Nanobody design against a DUF4265 domain-containing protein

The target is a DUF4265 domain-containing protein from Micromonosporaceae.

Target sequence: MHYVHVEAVRWIDEDWPGWVEVHLNEADGTVVSLIDKVPVFDDADRLAPGVEFPVGLEFPCDVLEWARDQVGNRLAVIRLHFSVEDENGRTIFTVGASTLTSRP

Starting nanobody, numbered sequentially along the chain: QVQLVESGGGSVQAGGSLRLSCAASGYTLSVTSMGWFRQAPGKEREGVAALSLSDGDTYYADSVKGRFTVSLDNAKNTVYLQMNSLKPEDTALYYCAARIFSGRRIGQLEITKYWGQGTQVTVSA

Modelled complex:
């Protein structure tokens, strides 16, 4: 299972179950905003009231393709799990391979 | 601009059931989440059950899982809380809440919350 590093950056609503804005950085420097309920992003209970932002999170994804940029940096084309979308309905992003981890 | 009216509270014996209703009126098309909170005397308000209207997902506090069910009747703009196997610890004032998220541009998203006046639930031993 692959995970992409993302950061929760602010509360949209702290009242239970909570809603947060999460940022994903694309390889080209684009910052993608994802907004959803806390349980979608945080199964490790890292987002509690009063937490200081940013909060690093690992979000599950599928790697669709491995690639390299023009200078040889490794990239991955990923699809986010749970149908999480950006403001334009995108679920597929290109990230630096260094932002990914694998778990059993 | 959204009004929430709870009903269905009352007194029951432990082991009994109640069904709470929360009727939403006014400008309801923008509501993205509805839920139930409760507050017992001397305790903090806590979330009980929530329903996301965008995806249909439901969430429950651990203390009520398996006993309470939240549901929605879209035709009536009414959310329900079916409470079974009630315990004295469930005694509280129960509030309905609705969330409206406005602004489609990231970084400009705003929330407005509406609360009902509450309906009392009392469970006797």
């Amino acid at each position: 299972m692959h995970y992409v590093h993302v950061e929760a950056v602010r509360w949209i609503d702290e009242d239970w179950p909570g809603w947060v804005e999460v940022h994903l950085n694309e390889a080209d420097g684009t910052v993608v905003s994802l907004i959803d309920k806390v349980p979608v992003f945080d199964d490790a209970d890292r987002l509690a009231p009063g937490v200081e932002f940013p909060v690093g999170l690992e979000f599950p994804c599928d790697v669709l393709e491995w690639a390299r940029d023009q200078v040889g940096n490794r990239l991955a084309v990923i699809r986010l799990h749970f149908s999480v979308e950006d403001e334009n309905g995108r679920t597929i992003f290109t990230v630096g391979a260094s932002t990914l981890t694998s778990r059993p | 601009q959204v009004q929430l009216v709870e009903s269905g509270g009352g007194s029951v014996q432990a082991g009994g059931s109640l069904r709470l209703s929360c009727a939403a009126s006014g400008y309801t098309l923008s509501v993205t989440s509805m839920g139930w909170f409760r507050q017992a005397p001397g305790k903090e308000r806590e979330g009980v059950a929530a329903l996301s209207l965008s995806d249909g997902d439901t969430y429950y506090a651990d203390s009520v899982k398996g006993r309470f069910t939240v549901s929605l009747d879209n035709a009536k703009n009414t959310v329900y809380l079916q409470m079974n196997s009630l315990k004295p610890e469930d005694t509280a004032l129960y509030y309905c809440a609705a969330r409206i998220f406005s602004g489609r541009r990231i970084g400009q998203l705003e929330i407005t919350k509406y609360w009902g006046q509450g309906t009392q639930v009392t469970v006797s031993a």

All structures and effects of sequence changes here are inferred from computer predictions, not measured.

Scoring F101L, in the binder's CDR3, suggests poorer binding than the starting design. Neither the aromatic residue nor the smaller leucine gives a reliably placed complex, so contacts cannot explain the difference.

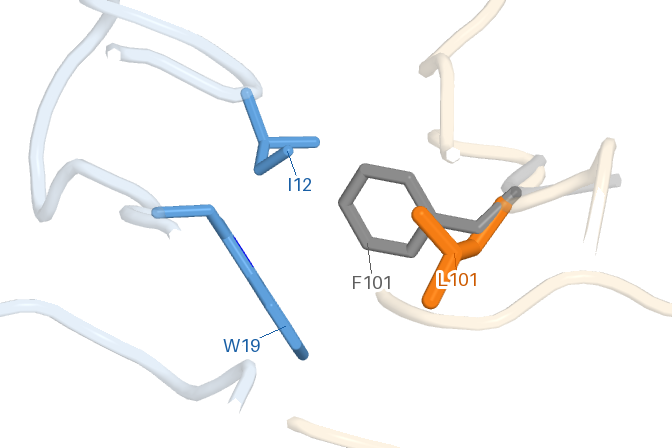
F101L near target I12 and W19, with the old side chain gray, the new one orange and target residues blue. In every panel, a dashed line is a polar contact in that particular model; the description keeps to bonds found in a majority of the models.

For Y59S in CDR2 with R99Y and L109F in CDR3, predicted binding deteriorates relative to the starting design. The binder's placement remains uncertain, and the effects of the changes cannot be separated.

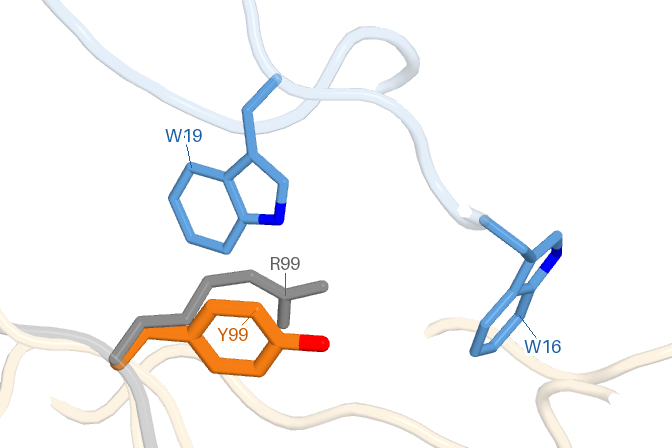
R99Y near target W16 and W19, with the old binder laid onto the new pose.

In the S52D variant, binding is predicted to be stronger than in the starting design. The model now settles on a pose, in which this CDR2 aspartate lies against target K37 and forms a salt bridge with it. That attraction, which serine cannot offer, probably outweighs the nearby negative charge of target D36. This becomes the best design so far.

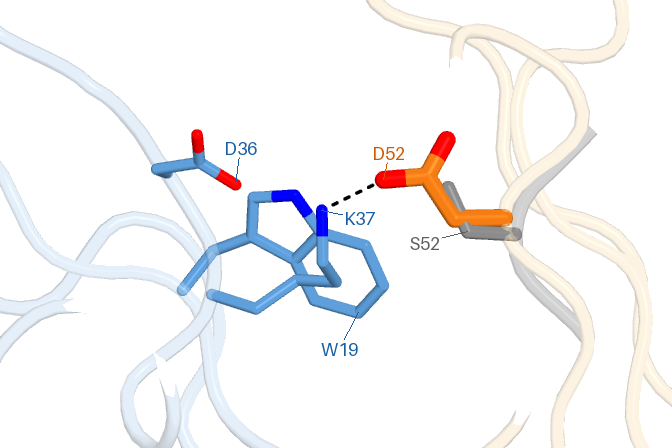
S52D with target W19, D36 and K37.

Scoring S30I in CDR1 with R99Q and F101L suggests much poorer binding than the best design so far, and the pose becomes uncertain. Binder S30 has no consistent contact to lose, but F101 rests on target I12 and W19. Binder R99 forms a salt bridge with target D13, hydrogen-bonds to the backbone of D15 and W16, and lies against W19. Neutral glutamine cannot make that salt bridge, a plausible part of the loss.

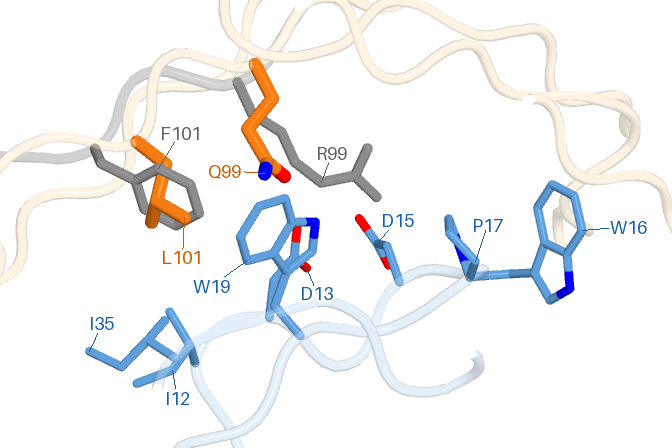
R99Q and F101L with target I12, D13, D15, W16 and W19.

With T32R alone, in CDR1, predicted binding deteriorates sharply. The threonine makes no lasting contact with the target, yet a long, charged arginine in its place leaves the complex without a dependable pose. The contacts do not show why.

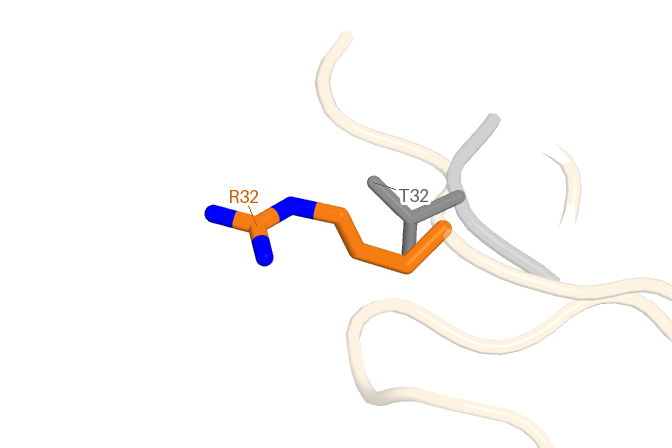
T32R laid onto the earlier design's pose, with no target residue close enough to draw.

In the variant with D52N, D55A, R105P and I111L, the modelled bond with the target is much weaker than in the best design so far, and no clear pose emerges. Binder D52 and D55 both pair with target K37, so neutralizing them together probably costs that attraction. The CDR3 changes may also matter, since I111 sits against target I12 and D13, while R105 grazes E87.

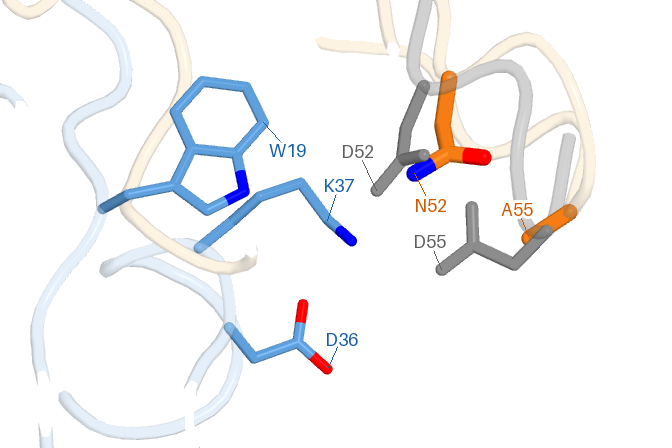
D52N and D55A laid onto the earlier design's pose, with target W19, D36 and K37.

Scoring R99E, R104T and I106L, all in CDR3, suggests much poorer binding, again with uncertain placement. Glutamate reverses the charge facing target D13, likely turning attraction into repulsion. Binder R104 has no regular partner, but I106 touches target E87 and hydrogen-bonds to it through its backbone, so position 99 may not be the only cause.

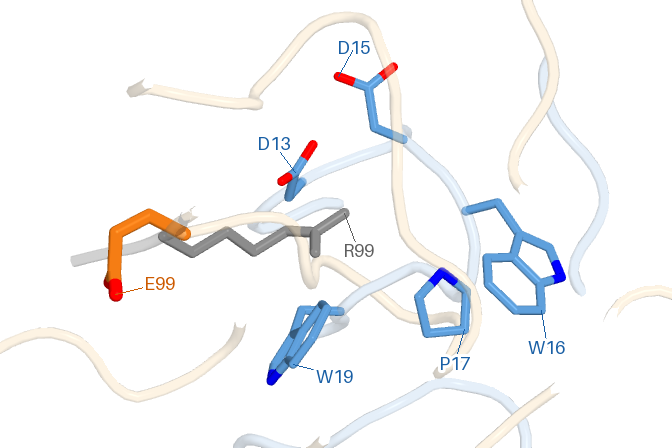
R99E laid onto the earlier design's pose, with target D13, D15, W16 and W19.

For F101L, G103R and L109R, predicted binding improves greatly over the best design so far. Binder residue 101 moves from target I12 and W19 to I35, and R103 adds a salt bridge to target E87 where glycine had no stable contact. Binder L109 sat on target I12 and I35. R109 keeps the I35 contact, reaches E87, and hydrogen-bonds to target S33 and, through its own backbone, to R10.

Elsewhere, binder F37 meets target D15, I111 meets W19, and the G107 backbone bonds to E87 as I106 draws back. The arginines plausibly suit this acidic, polar edge of the site, though no change is isolated. All three are carried forward.

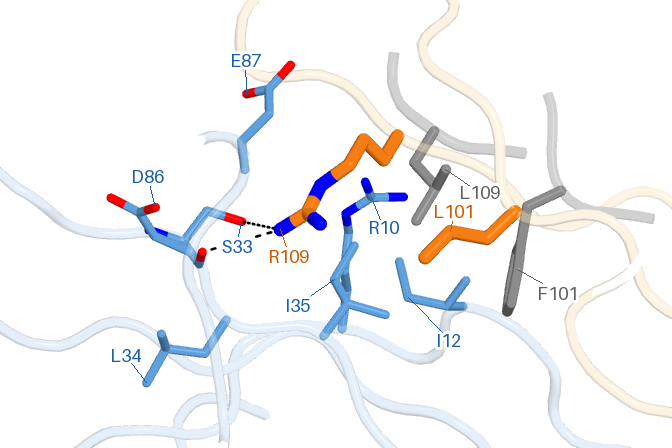
L109R and F101L with target R10, I12, S33, I35 and E87.

In the variant with Y59Q, R103N, Q108E and E110L, binding is predicted to be much weaker. Binder Y59 spans target W16, K37 and P39, whereas glutamine misses K37. N103 gives up the salt bridge to target E87, and L110 gives up one to R10, only brushing I12. E108 comes just within reach of target R10, apparently too little to make up for the lost charge pairs.

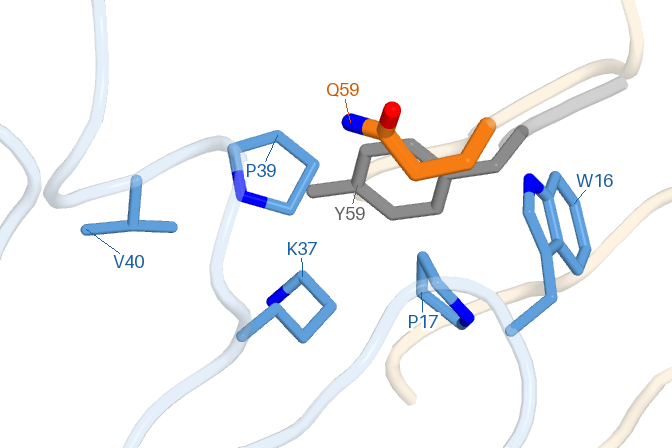
Y59Q with target W16, K37 and P39.

Scoring I100E suggests poorer binding than the best design so far. Neither side chain at this CDR3 position holds a contact with the target. Binder T32 gains contact with target W19 while D55 loses its salt bridge to K37, so the added charge may act indirectly, by shifting the loops.

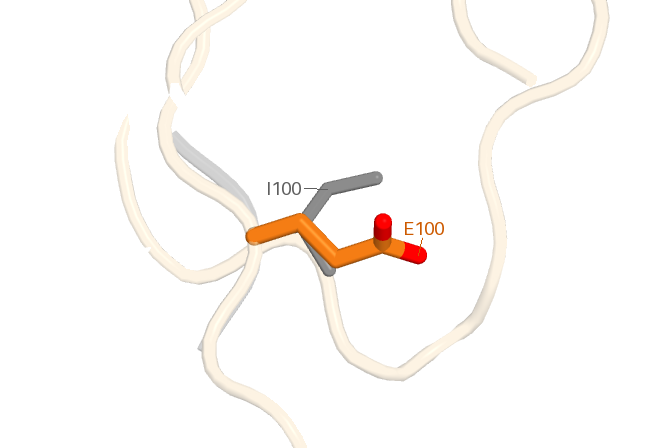
I100E, with no target residue close enough to draw.

With S30I, T32N, S33L and R99H, predicted binding deteriorates. CDR1 covers more of the target: N32 reaches W19, and L33 extends the serine's W19 contact to P17 and K37, although I30 stays clear. However, binder H99 only skims target W16 and W19, without arginine's salt bridge or hydrogen bonds, and the D55 bridge to target K37 also goes. The added surface seems not to repay these losses.

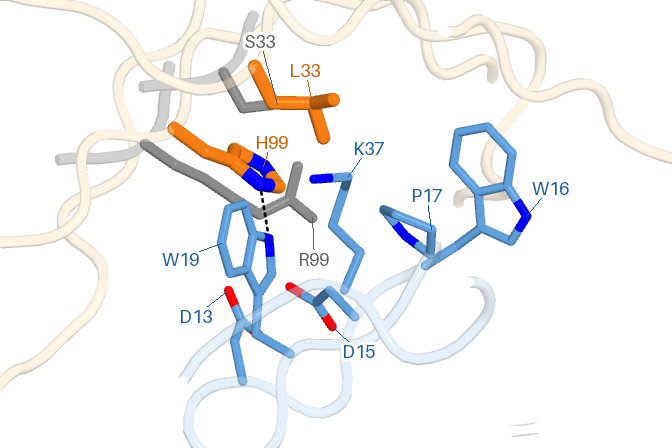
R99H and S33L with target D13, W16, P17, W19 and K37.

In the variant with S33Y, Y59L, R103F and I106Q, the computed bond with the target is much weaker. Binder Y33 spreads over target P17, W19 and K37, L59 trades P39 for P17, and Q106 loses a faint touch on E87. F103 still lies against target E87 but cannot pair with its charge. Binder D52 and D55 also lose contacts with target K37, perhaps because the bulkier residue 33 crowds that lysine.

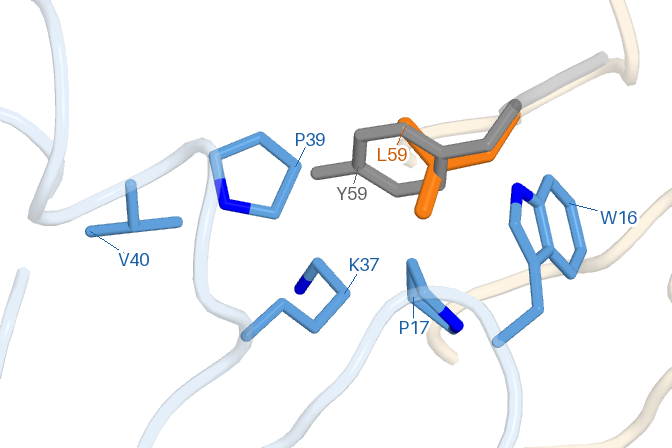
Y59L with target W16, P17, K37 and P39.

Scoring T28I, T32R, D55T and Q108G suggests better binding than the best design so far. Binder R32 lies on target W19 and forms a salt bridge with D36, despite the like charge of nearby K37, where threonine had no consistent contact. T55 gives up the bridge to target K37, which D52 still supplies. I28 stays off the target, and G108 only grazes R10.

All four changes are carried forward. R32 is the most visible gain, but T32R alone was strongly unfavorable earlier, so any benefit probably depends on the accompanying changes or the revised CDR3.

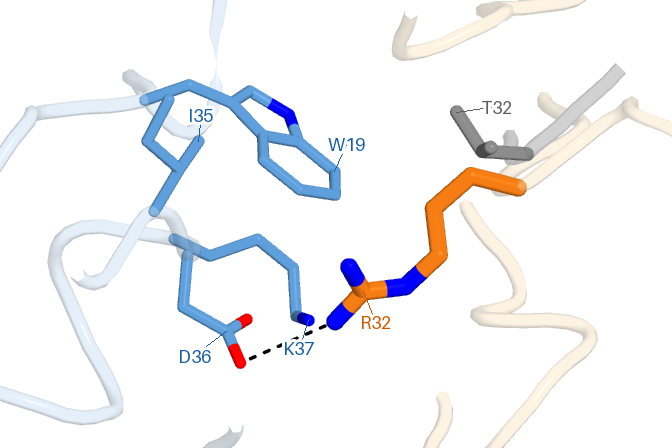
T32R with target W19, D36 and K37.

For R99Q, S102A and I106S, predicted binding deteriorates. Binder positions 102 and 106 have no lasting target contacts before or after. Q99 keeps only light contact with target D13 and W19, and binder S33 and F37 slip off W19 and D15, respectively. Losing the arginine is the likeliest cause.

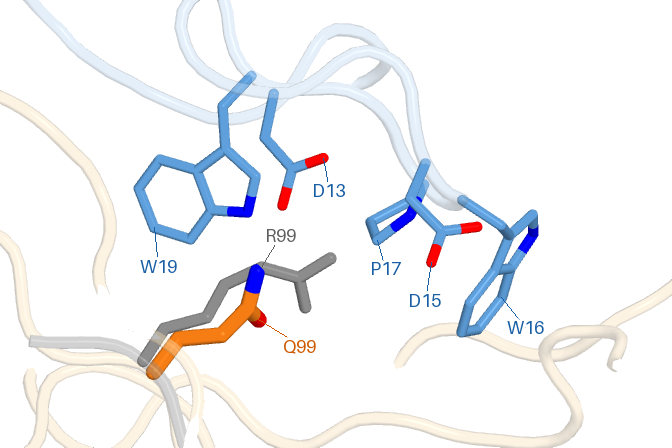
R99Q with target D13, D15, W16 and W19.

In the R99M variant, binding is expected to be much weaker than in the best design so far. Methionine still rests on target W19, but loses the D13 salt bridge and the hydrogen bonds to the D15 and W16 backbone. This single change suggests that a long hydrophobic chain is not enough without arginine's charged, hydrogen-bonding tip.

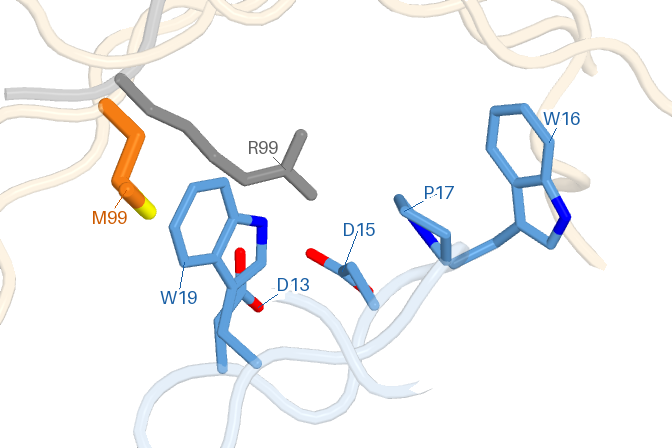
R99M with target D13, D15, W16 and W19.

Scoring D52Y, R99K and R109K suggests much poorer binding, and the binder can no longer be placed reliably. Tyrosine removes the charge that pairs with target K37. The lysines stay positive but lack arginine's flat, branched group of hydrogen-bond donors, which may matter at target S33 and along the D15 and W16 backbone. Any of the three could be responsible.

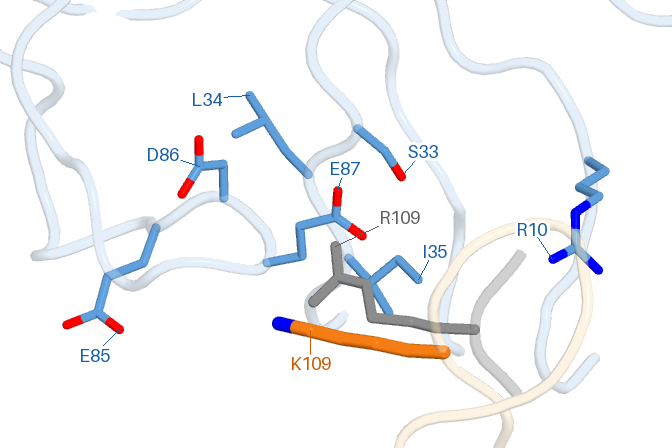
R109K with target R10, S33, I35 and E87.

With R99H alone, predicted binding deteriorates sharply. The shorter, mostly neutral histidine makes only glancing contact with target D13 and W19. Binder R109 also loses a hydrogen bond to target S33, I111 leaves D13, and K113 no longer lies against D15. A new salt bridge from binder R45 to target D15 does not compensate, suggesting that R99 helps seat the rest of CDR3.

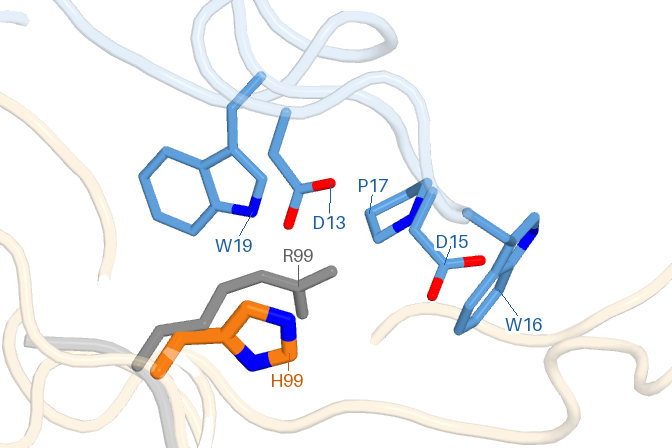
R99H with target D13, D15, W16 and W19.

In the variant with R32N, L101I and G108T, the modelled bond with the target is much weaker. Binder N32 loses the salt bridge to target D36 and hardly reaches W19. I101 keeps the contact with target I35 and adds W19, while T108 grazes R10 as glycine did. The lost bridge is the clearest explanation, though the β-branched residues could also strain CDR3.

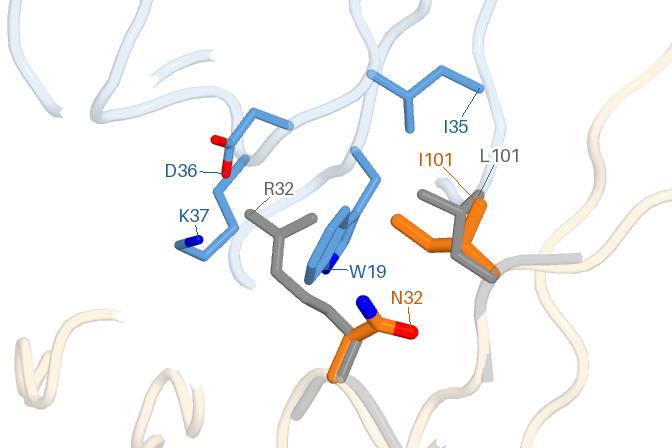
R32N and L101I with target W19, I35, D36 and K37.

The best design overall carries T28I, T32R, S52D, D55T, F101L, G103R, Q108G and L109R. It is predicted to bind much better than the starting design, with a confidently modelled interface.

Final sequence: QVQLVESGGGSVQAGGSLRLSCAASGYILSVRSMGWFRQAPGKEREGVAALDLSTGDTYYADSVKGRFTVSLDNAKNTVYLQMNSLKPEDTALYYCAARILSRRRIGGREITKYWGQGTQVTVSA

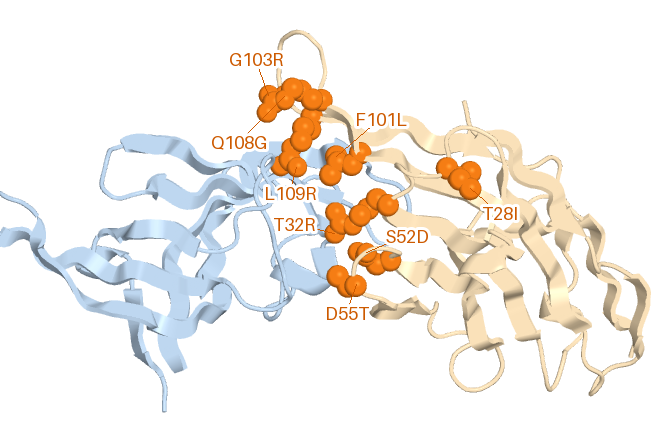
The final complex, with the target pale blue, the binder pale orange and side chains that differ from the start as orange spheres.

The predictions favor a binder that matches this target's charges while covering W16, W19, I12 and I35. The best-supported choices are arginine at binder position 99, facing target D13 and the D15 and W16 backbone, and aspartate at 52, facing target K37. With less direct evidence, they favor arginines at 103 for target E87, at 109 for target S33 and I35, and, in the final setting, at 32 for target D36 and W19. Binder K113, never varied, pairs with target D13 and D15.

The favored hydrophobic cover comes from binder Y59 on target W16 and P39, I111 on I12 and W19, and, alongside the new CDR3 arginines, L101 on I35. The predictions argue against replacing R99, putting glutamate at 100, or giving up the charges at 52 and 103. Designs with a bulkier binder residue 33 also fare worse, though that change is never tested alone.